# Interface changes in a minibinder against a Burkholderiales regulator of competence-specific protein

The target was the regulator of competence-specific protein from Burkholderiales, or possibly one domain of it.

Target sequence: MSSDFVAYVHELLAPLGNVRSKRMFGGVGIYINDLFCALIADDYLYFKGDDENEAEFIAVDCPPFTYEKEGQLFSMRYYRAPDEALDNPHEMSRWARLGLAAALRKAANPKAKAKKAQPKVSKKLSPTQLS

Starting binder sequence: QSLEELEEALEMLETGDPAADDVLQFFLHSPEDIKAYQEDGDYEKSRERAKANLEEMIEEKRREQQ

This is the structural model for those sequences.
């Protein structure tokens, strides 16, 4: 994972608020205004998804983060940022606000039931192999 | 991985960091536990499993460094 990519993402997200990142097991977690709303793994940026916003990501073929455990595939409800978000600050703000809104909804209703991410997986990531 | 990374992960779960419920699955040992986490909207049991696993990993790591 490139430190240049993390710094670039920080620059693009800065208009949305106070951005901080924390190195996490296998990647980088991103908080905006103390809400955890994005992560970076394997040089891809992912935004938090939920029932309200995941259709937006699916509509543009942006798959959820997926990893393997003992030969089985699992998905996380974090969706890959579209390429236009990385190339256009206006688009980055639009997509990041979707992730931020999901984080706000979670904070307002912490016991909401989780649902499976949409199927169709583009990349594997094993948590134990990310070190 | 490193002892520091494991200790930070445990602190995240213990203090209720906003990321905790989203990332705790990386500290579950088996596909069955991950599946239970993903199908259950109340993460209490999975959080306790992840904490116990981290405590064991931290203890093992400390032993290796003695």
């Amino acid at each position: 994972m490139s430190s240049d990519f993390v710094a670039y993402v920080h620059e693009l997200l800065a208009p949305l608020g106070n951005v901080r990142s924390k190195r996490m097991f296998g990647g980088v977690g991103i908080y905006i205004n103390d809400l955890f709303c994005a992560l970076i793994a394997d040089d891809y940026l992912y935004f938090k998804g939920d029932d309200e916003n995941e259709a937006e990501f699916i509509a543009v073929d942006c798959p959820p983060f997926t990893y393997e455990k003992e030969g089985q595939l699992f998905s996380m409800r974090y969706y890959r940022a579209p390429d236009e978000a990385l190339d256009n600050p206006h688009e980055m703000s639009r997509w990041a606000r979707l992730g931020l809104a999901a984080a706000l909804r979670k904070a307002a209703n912490p016991k909401a039931k989780a649902k499976k991410a949409q199927p169709k997986v583009s990349k594997k990531l094993s948590p134990t192999q990310l070190s | 991985q490193s002892l520091e990374e494991l200790e930070e992960a445990l602190e995240m779960l213990e203090t209720g960091d906003p990321a905790a419920d989203d990332v705790l699955q990386f500290f579950l040992h088996s596909p069955e536990d991950i599946k239970a986490y993903q199908e259950d909207g109340d993460y209490e049991k999975s959080r306790e499993r992840a904490k116990a696993n981290l405590e064991e990993m931290i203890e093992e790591k400390r032993r290796e460094q003695q």

All structures and binding outcomes described here came from computation, and none was measured in an experiment.

## The helices and the loop after helix 2

The first design, Glu5Asn/Glu39Tyr/Tyr43His in binder helices 1, 3 and 4, ranked lower than the starting sequence, which remained the parent, the best design so far and the basis for the next. Position 5 only grazed target Arg23 before and after, position 39 had no stable partner, and His43 lost the marginal contact of Tyr43 with target Lys106. These small differences did not explain the decline.

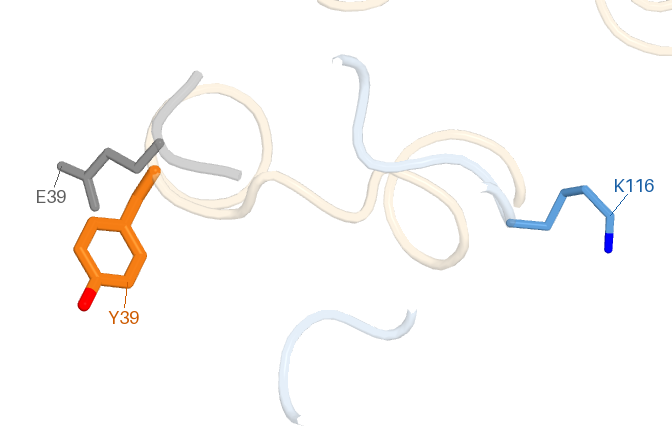
Glu39Tyr near target Lys116, with the old side chain in gray, the new one in orange and the target in blue. These views use one predicted model apiece and draw its polar contacts as dashes; the discussion ignores those that don't recur across predictions.

With His29Pro, in the loop between helices 2 and 3, computed binding went up, and this design became the parent. Proline, like histidine, only brushed target Lys69 and Glu70. Elsewhere, binder Asp21 gained a salt bridge to target Lys106, while binder Leu6 and Asp22 settled against target Phe25 and Phe36, respectively. Proline restricts the backbone, so it may have acted by holding the neighboring helices in a favorable arrangement.

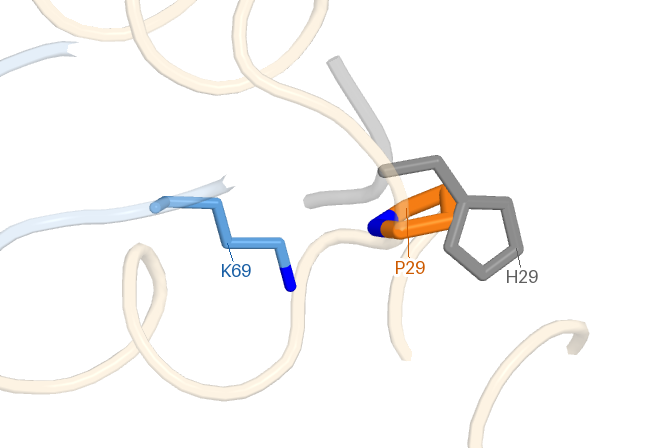
His29Pro beside target Lys69.

Ala20Ile/Gln25Tyr, in helix 2, ranked far lower than the parent. Position 20 made no lasting contact in either form. Tyr25 lay against target Tyr67 and Met76 but lacked the glutamine's hydrogen bonds to Tyr67 and the target's Ser75 backbone, and the salt bridge from binder Asp21 also disappeared. A bulky ring may have been a poor substitute for the flexible amide, although an effect of Ile20 could not be excluded.

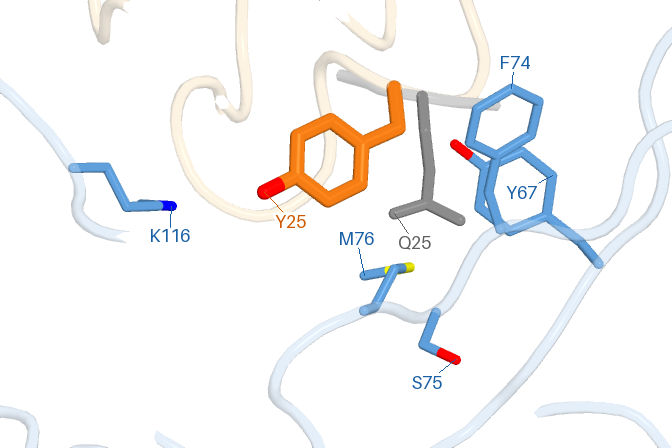
Gln25Tyr among target Tyr67, Phe74, Ser75 and Met76.

Phe27Tyr/Pro31Ala, in helices 2 and 3, left computed binding about level and was not kept. Tyr27 stayed against target Phe25 and added a hydrogen bond to its backbone. Ala31 lost contact with target Gln72 but formed a backbone hydrogen bond to target Glu70. Losses elsewhere, including the packing of binder Leu6 and Met12, may have offset the new bonds.

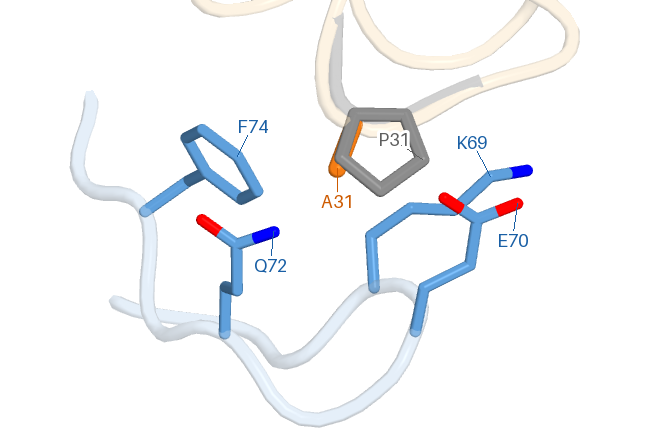
Pro31Ala with target Lys69, Glu70, Gln72 and Phe74.

Asp21Glu/Phe27Trp, both in helix 2, ranked higher and was carried forward. Glu21 kept the salt bridge to target Lys106 and also reached target Lys113, plausibly because glutamate is longer than aspartate. Trp27 had no persistent contact, and target Phe25 now met binder Val23 in place of Gln1, Leu6 and Phe27. The added charge pairing was a reasonable explanation, but neither change was tested alone.

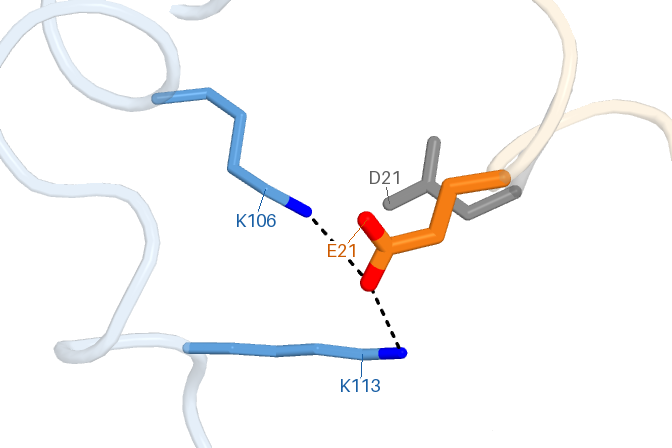
Asp21Glu with target Lys106 and Lys113.

## Helix 3 and the contacts of helix 1

Glu5Met/Ile34Glu, in helices 1 and 3, sent computed binding sharply down. In this parent Glu5 formed a salt bridge with target Arg23, which uncharged methionine could not replace. Ile34 had rested on target Lys69 and Phe74; Glu34 kept those contacts and added a salt bridge to Lys69 and a hydrogen bond to target Tyr67. The lost Arg23 pairing, the cost of removing water from a carboxylate beside aromatic rings, or both may have outweighed these additions.

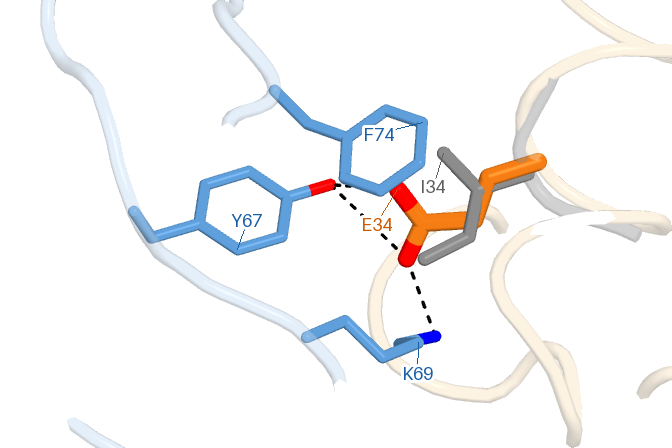
Ile34Glu among target Tyr67, Lys69 and Phe74.

Leu28Tyr/Lys35Gln, spanning helix 3 and the loop before it, was expected to hurt binding considerably. Position 28 retained its backbone hydrogen bond to target Lys69. Lys35 had hydrogen-bonded to target Gln72 and lain against target Phe74, whereas Gln35 scarcely reached that ring. The long aliphatic stem of lysine may have suited this surface better, though the tyrosine could also have contributed.

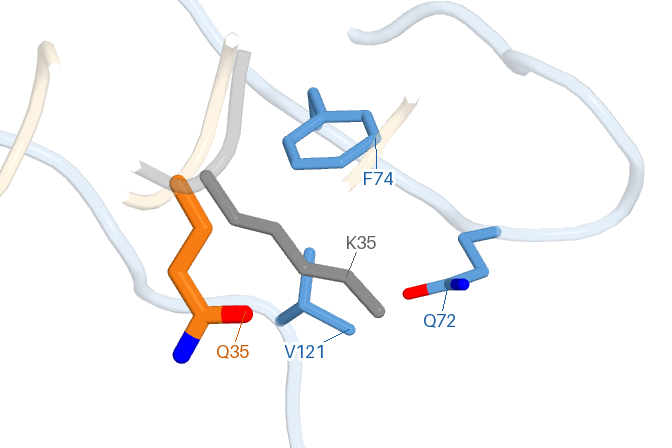
Lys35Gln with target Gln72, Phe74 and Val121.

Glu8Asn, in helix 1, made little difference to the ranking, and the parent was retained. The glutamate's packing and salt bridge with target Lys22 gave way to a hydrogen bond with the backbone of target Arg23. Binder Glu5 gained contacts with target Met24 and Gly26, while binder Asp17 lost its own bridge to Lys22. The exchange appeared roughly even.

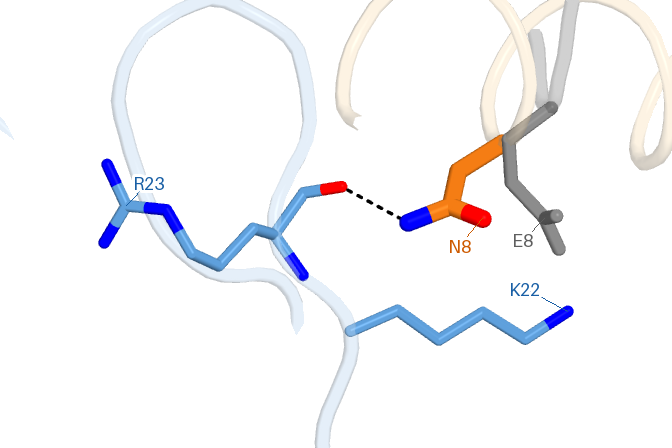
Glu8Asn beside target Lys22 and Arg23.

Glu8Asn/Phe26Tyr/Pro31Ala, across helices 1 to 3, ranked higher and became the parent. The binder shifted, and Asn8 packed against target Lys22 and Met24 while bonding to the Arg23 backbone. Binder Glu4 and Glu5 gained contacts along the same stretch as Asp17 left target Lys22 and Tyr31. Tyr26 remained among target Phe25, Phe65 and Tyr67 but lost Met76. Ala31 bonded to target Glu70 through its backbone, which has an amide hydrogen that proline lacks. Only Phe26Tyr was previously untried, but the gain could equally have required the combination.

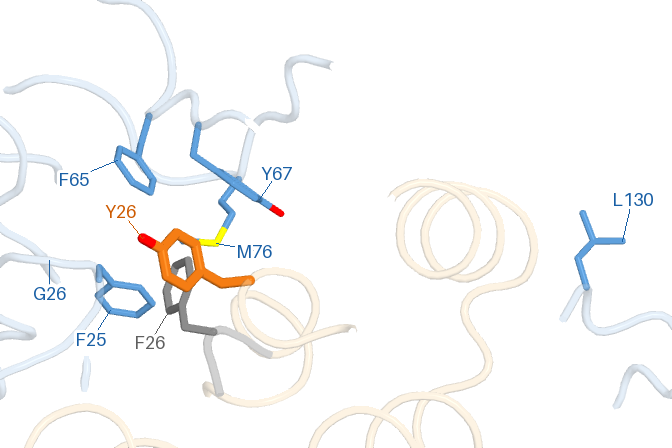
Phe26Tyr among target Phe25, Gly26, Phe65, Tyr67 and Met76.

For Asn8Glu/Glu44Ala, in helices 1 and 4, computed binding went down steeply. The pose moved, and the restored Glu8 only skimmed target Lys22 and Arg23. Binder Asp17 recovered its earlier partners, but Glu5 lost target Met24 and Gly26, and binder Glu11 lost its salt bridge to Lys22. Since position 44 had no stable contact either way, the result suggested that this parent depended on Asn8, without isolating it.

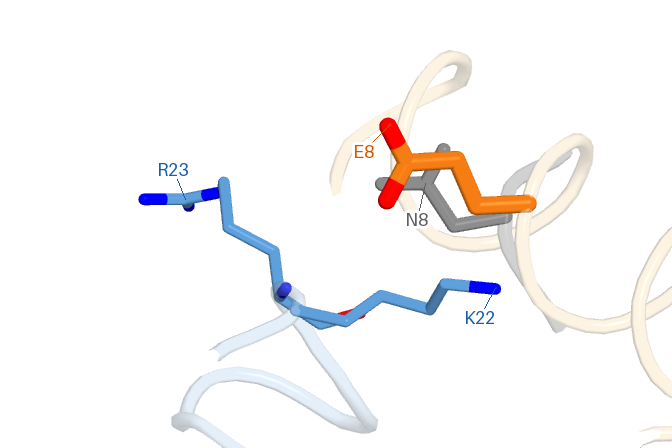
Asn8Glu with target Lys22 and Arg23, the old binder superimposed on the new pose.

Lys35Gln/Asp40His/Gly41Tyr, in helix 3 and the following loop, ranked much lower. In an altered pose, position 35 lost target Phe74, and binder Pro18 lost target Lys106. Position 40 stayed out of contact, and position 41 merely traded a glancing approach to target Lys111 for one to Lys113. Gln35 had again accompanied a large drop, although replacing a flexible loop glycine could also have strained the backbone.

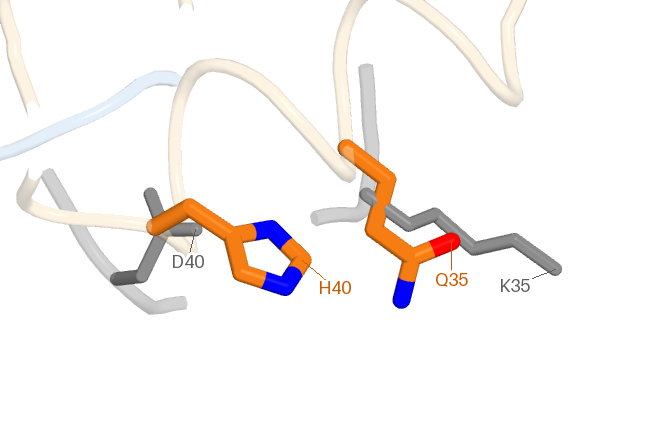
Lys35Gln and Asp40His, the old binder superimposed on the new pose, with no target residue near enough to draw.

## The binding face of helix 2

Pro18Tyr/Gln25Ile was expected to hurt binding severely. Tyr18 kept the proline's contacts with target Lys106 and Ala107, added target Leu35 and Ala103, and bonded to the target's Phe36 backbone. Ile25 retained target Met76 and made a backbone bond to target Tyr67, but its side chain could form no hydrogen bonds. The pose shifted, and binder Trp27 came away from target Met24 and Phe25, which it had engaged in this parent. These losses may have outweighed the broader contact at position 18.

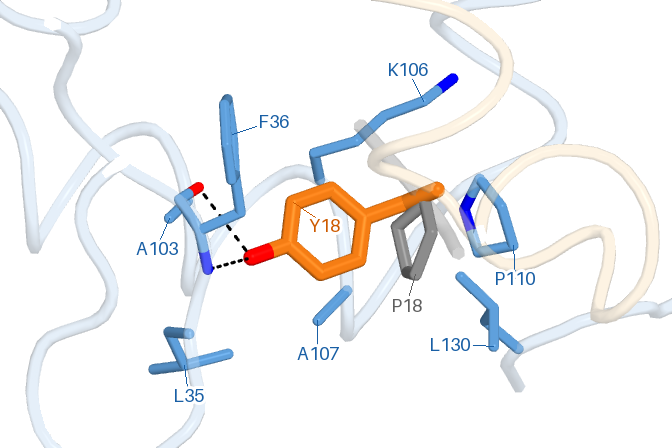
Pro18Tyr among target Leu35, Phe36, Ala103, Lys106 and Ala107.

Glu4Gln/Asp22Ser/Gln25Val, in helices 1 and 2, ranked lower. As the binder repositioned, Gln4 lost touch with target Arg23. Ser22 exchanged the aspartate's salt bridge to target Lys48 for contact with target Phe25 and a hydrogen bond to target Tyr78. Val25 gave up the glutamine's hydrogen bonds and hardly reached target Tyr67. Weaker polar anchoring was a plausible cause, but it could not be assigned to one change.

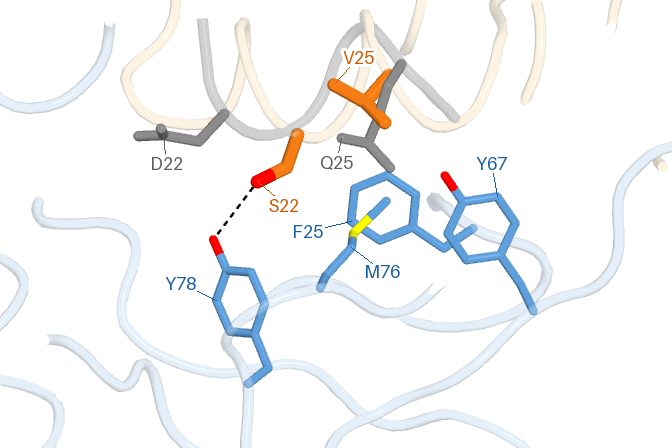
Asp22Ser and Gln25Val with target Phe25, Tyr67, Met76 and Tyr78, the old binder superimposed on the new pose.

With Gln25His, computed binding was essentially unchanged, and glutamine was kept. Histidine hydrogen-bonded to target Tyr67 and packed against it and target Met76, without the bond to the target's Ser75 backbone. Tyrosine, isoleucine and valine had all lacked the side-chain bond to Tyr67, which suggested that this interaction mattered more than the one with Ser75.

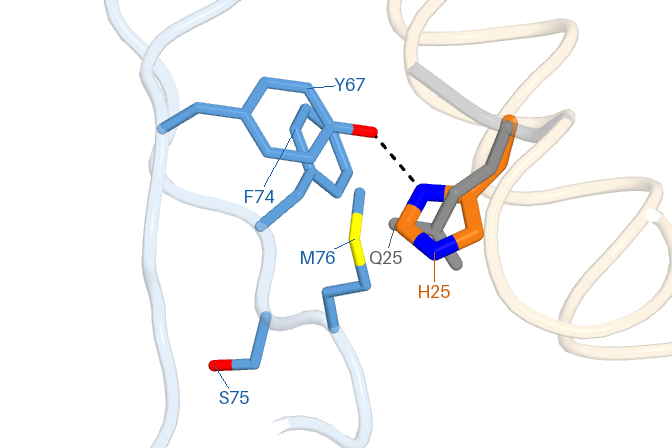
Gln25His among target Tyr67, Phe74, Ser75 and Met76.

## The flanking helices

Glu44Leu, in helix 4, ranked alongside the parent and was not adopted. Neither side chain held a contact with the target. The glutamate thus appeared dispensable, strengthening the inference that the earlier drop with Asn8Glu/Glu44Ala arose at position 8.

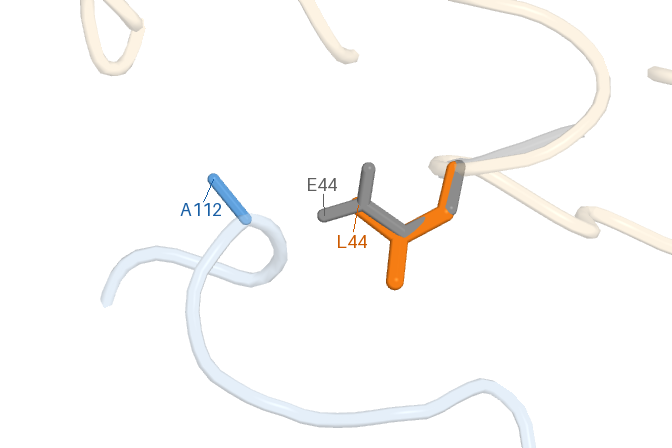
Glu44Leu near target Ala112, the old binder superimposed on the new pose.

When Glu5Trp was introduced into helix 1, computed binding went down. Tryptophan still lay against target Arg23 and Met24 but formed neither the salt bridge to Arg23 nor the hydrogen bond to the target's Gly26 backbone. In this pose, packing alone apparently could not replace the carboxylate.

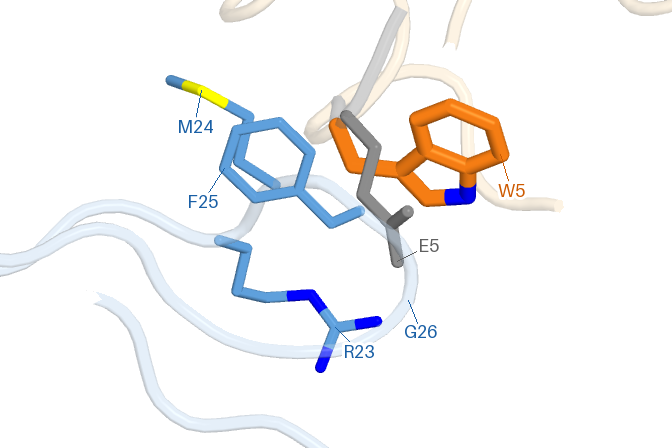
Glu5Trp with target Arg23, Met24, Phe25 and Gly26.

Gln38Arg, in helix 3, was expected neither to help nor to hurt, so the parent stood. Glutamine had only lightly touched target Phe74 and Ser75, whereas arginine hydrogen-bonded to the Ser75 backbone. Such a peripheral bond may have offered little advantage over one with water.

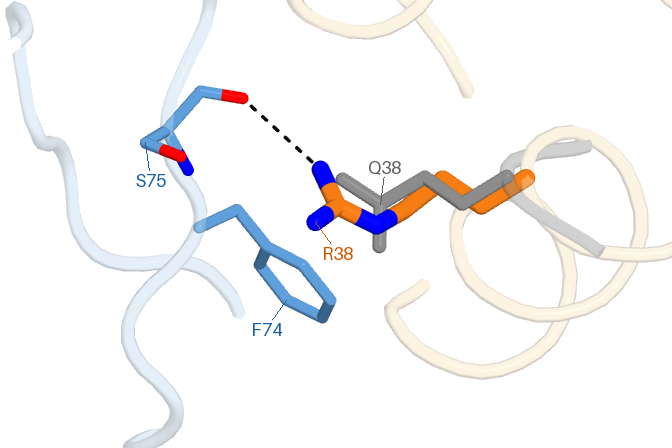
Gln38Arg beside target Phe74 and Ser75.

## The interface as a whole

The best design overall was the one produced by Glu8Asn/Phe26Tyr/Pro31Ala, which also inherited His29Pro and Asp21Glu/Phe27Trp. It ranked far higher than the starting binder, and its interface was predicted with confidence.

Final binder sequence: QSLEELENALEMLETGDPAAEDVLQYWLPSAEDIKAYQEDGDYEKSRERAKANLEEMIEEKRREQQ

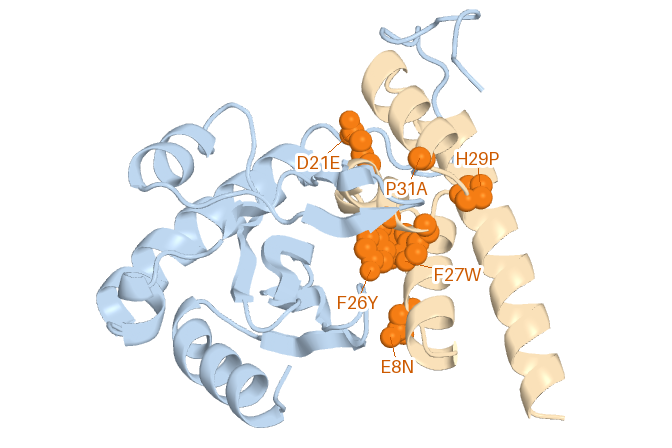
The final complex, with the target in pale blue, the binder in pale orange and side chains that differ from the start as orange spheres.

The predictions favored a hydrophobic center, with binder Met12, Ala19, Val23 and the aromatic Tyr26 and Trp27 covering target Met24, Phe25, Phe36, Phe65, Tyr67, Met76 and Tyr78. Around it, they favored acidic binder residues facing basic target residues: Glu5 with Arg23, Glu11 with Lys22, Asp22 with Lys48, and Glu21 with Lys106 and, in the final pose, Lys111. That pose was best suited by asparagine at binder position 8 and by glutamine or histidine at 25, able to hydrogen-bond to target Tyr67. Proline was favored at binder position 29, followed by Ala31, a nonpolar Ile34 and the long Lys35 against target Phe74.

The predictions disfavored replacing binder Glu5 with tryptophan and, on the less direct evidence of combined changes, placing tyrosine or a branched aliphatic residue at 25, a charge at 34 or glutamine at 35. Extra contacts did not by themselves raise computed binding, particularly in designs that gave up existing salt bridges or hydrogen bonds.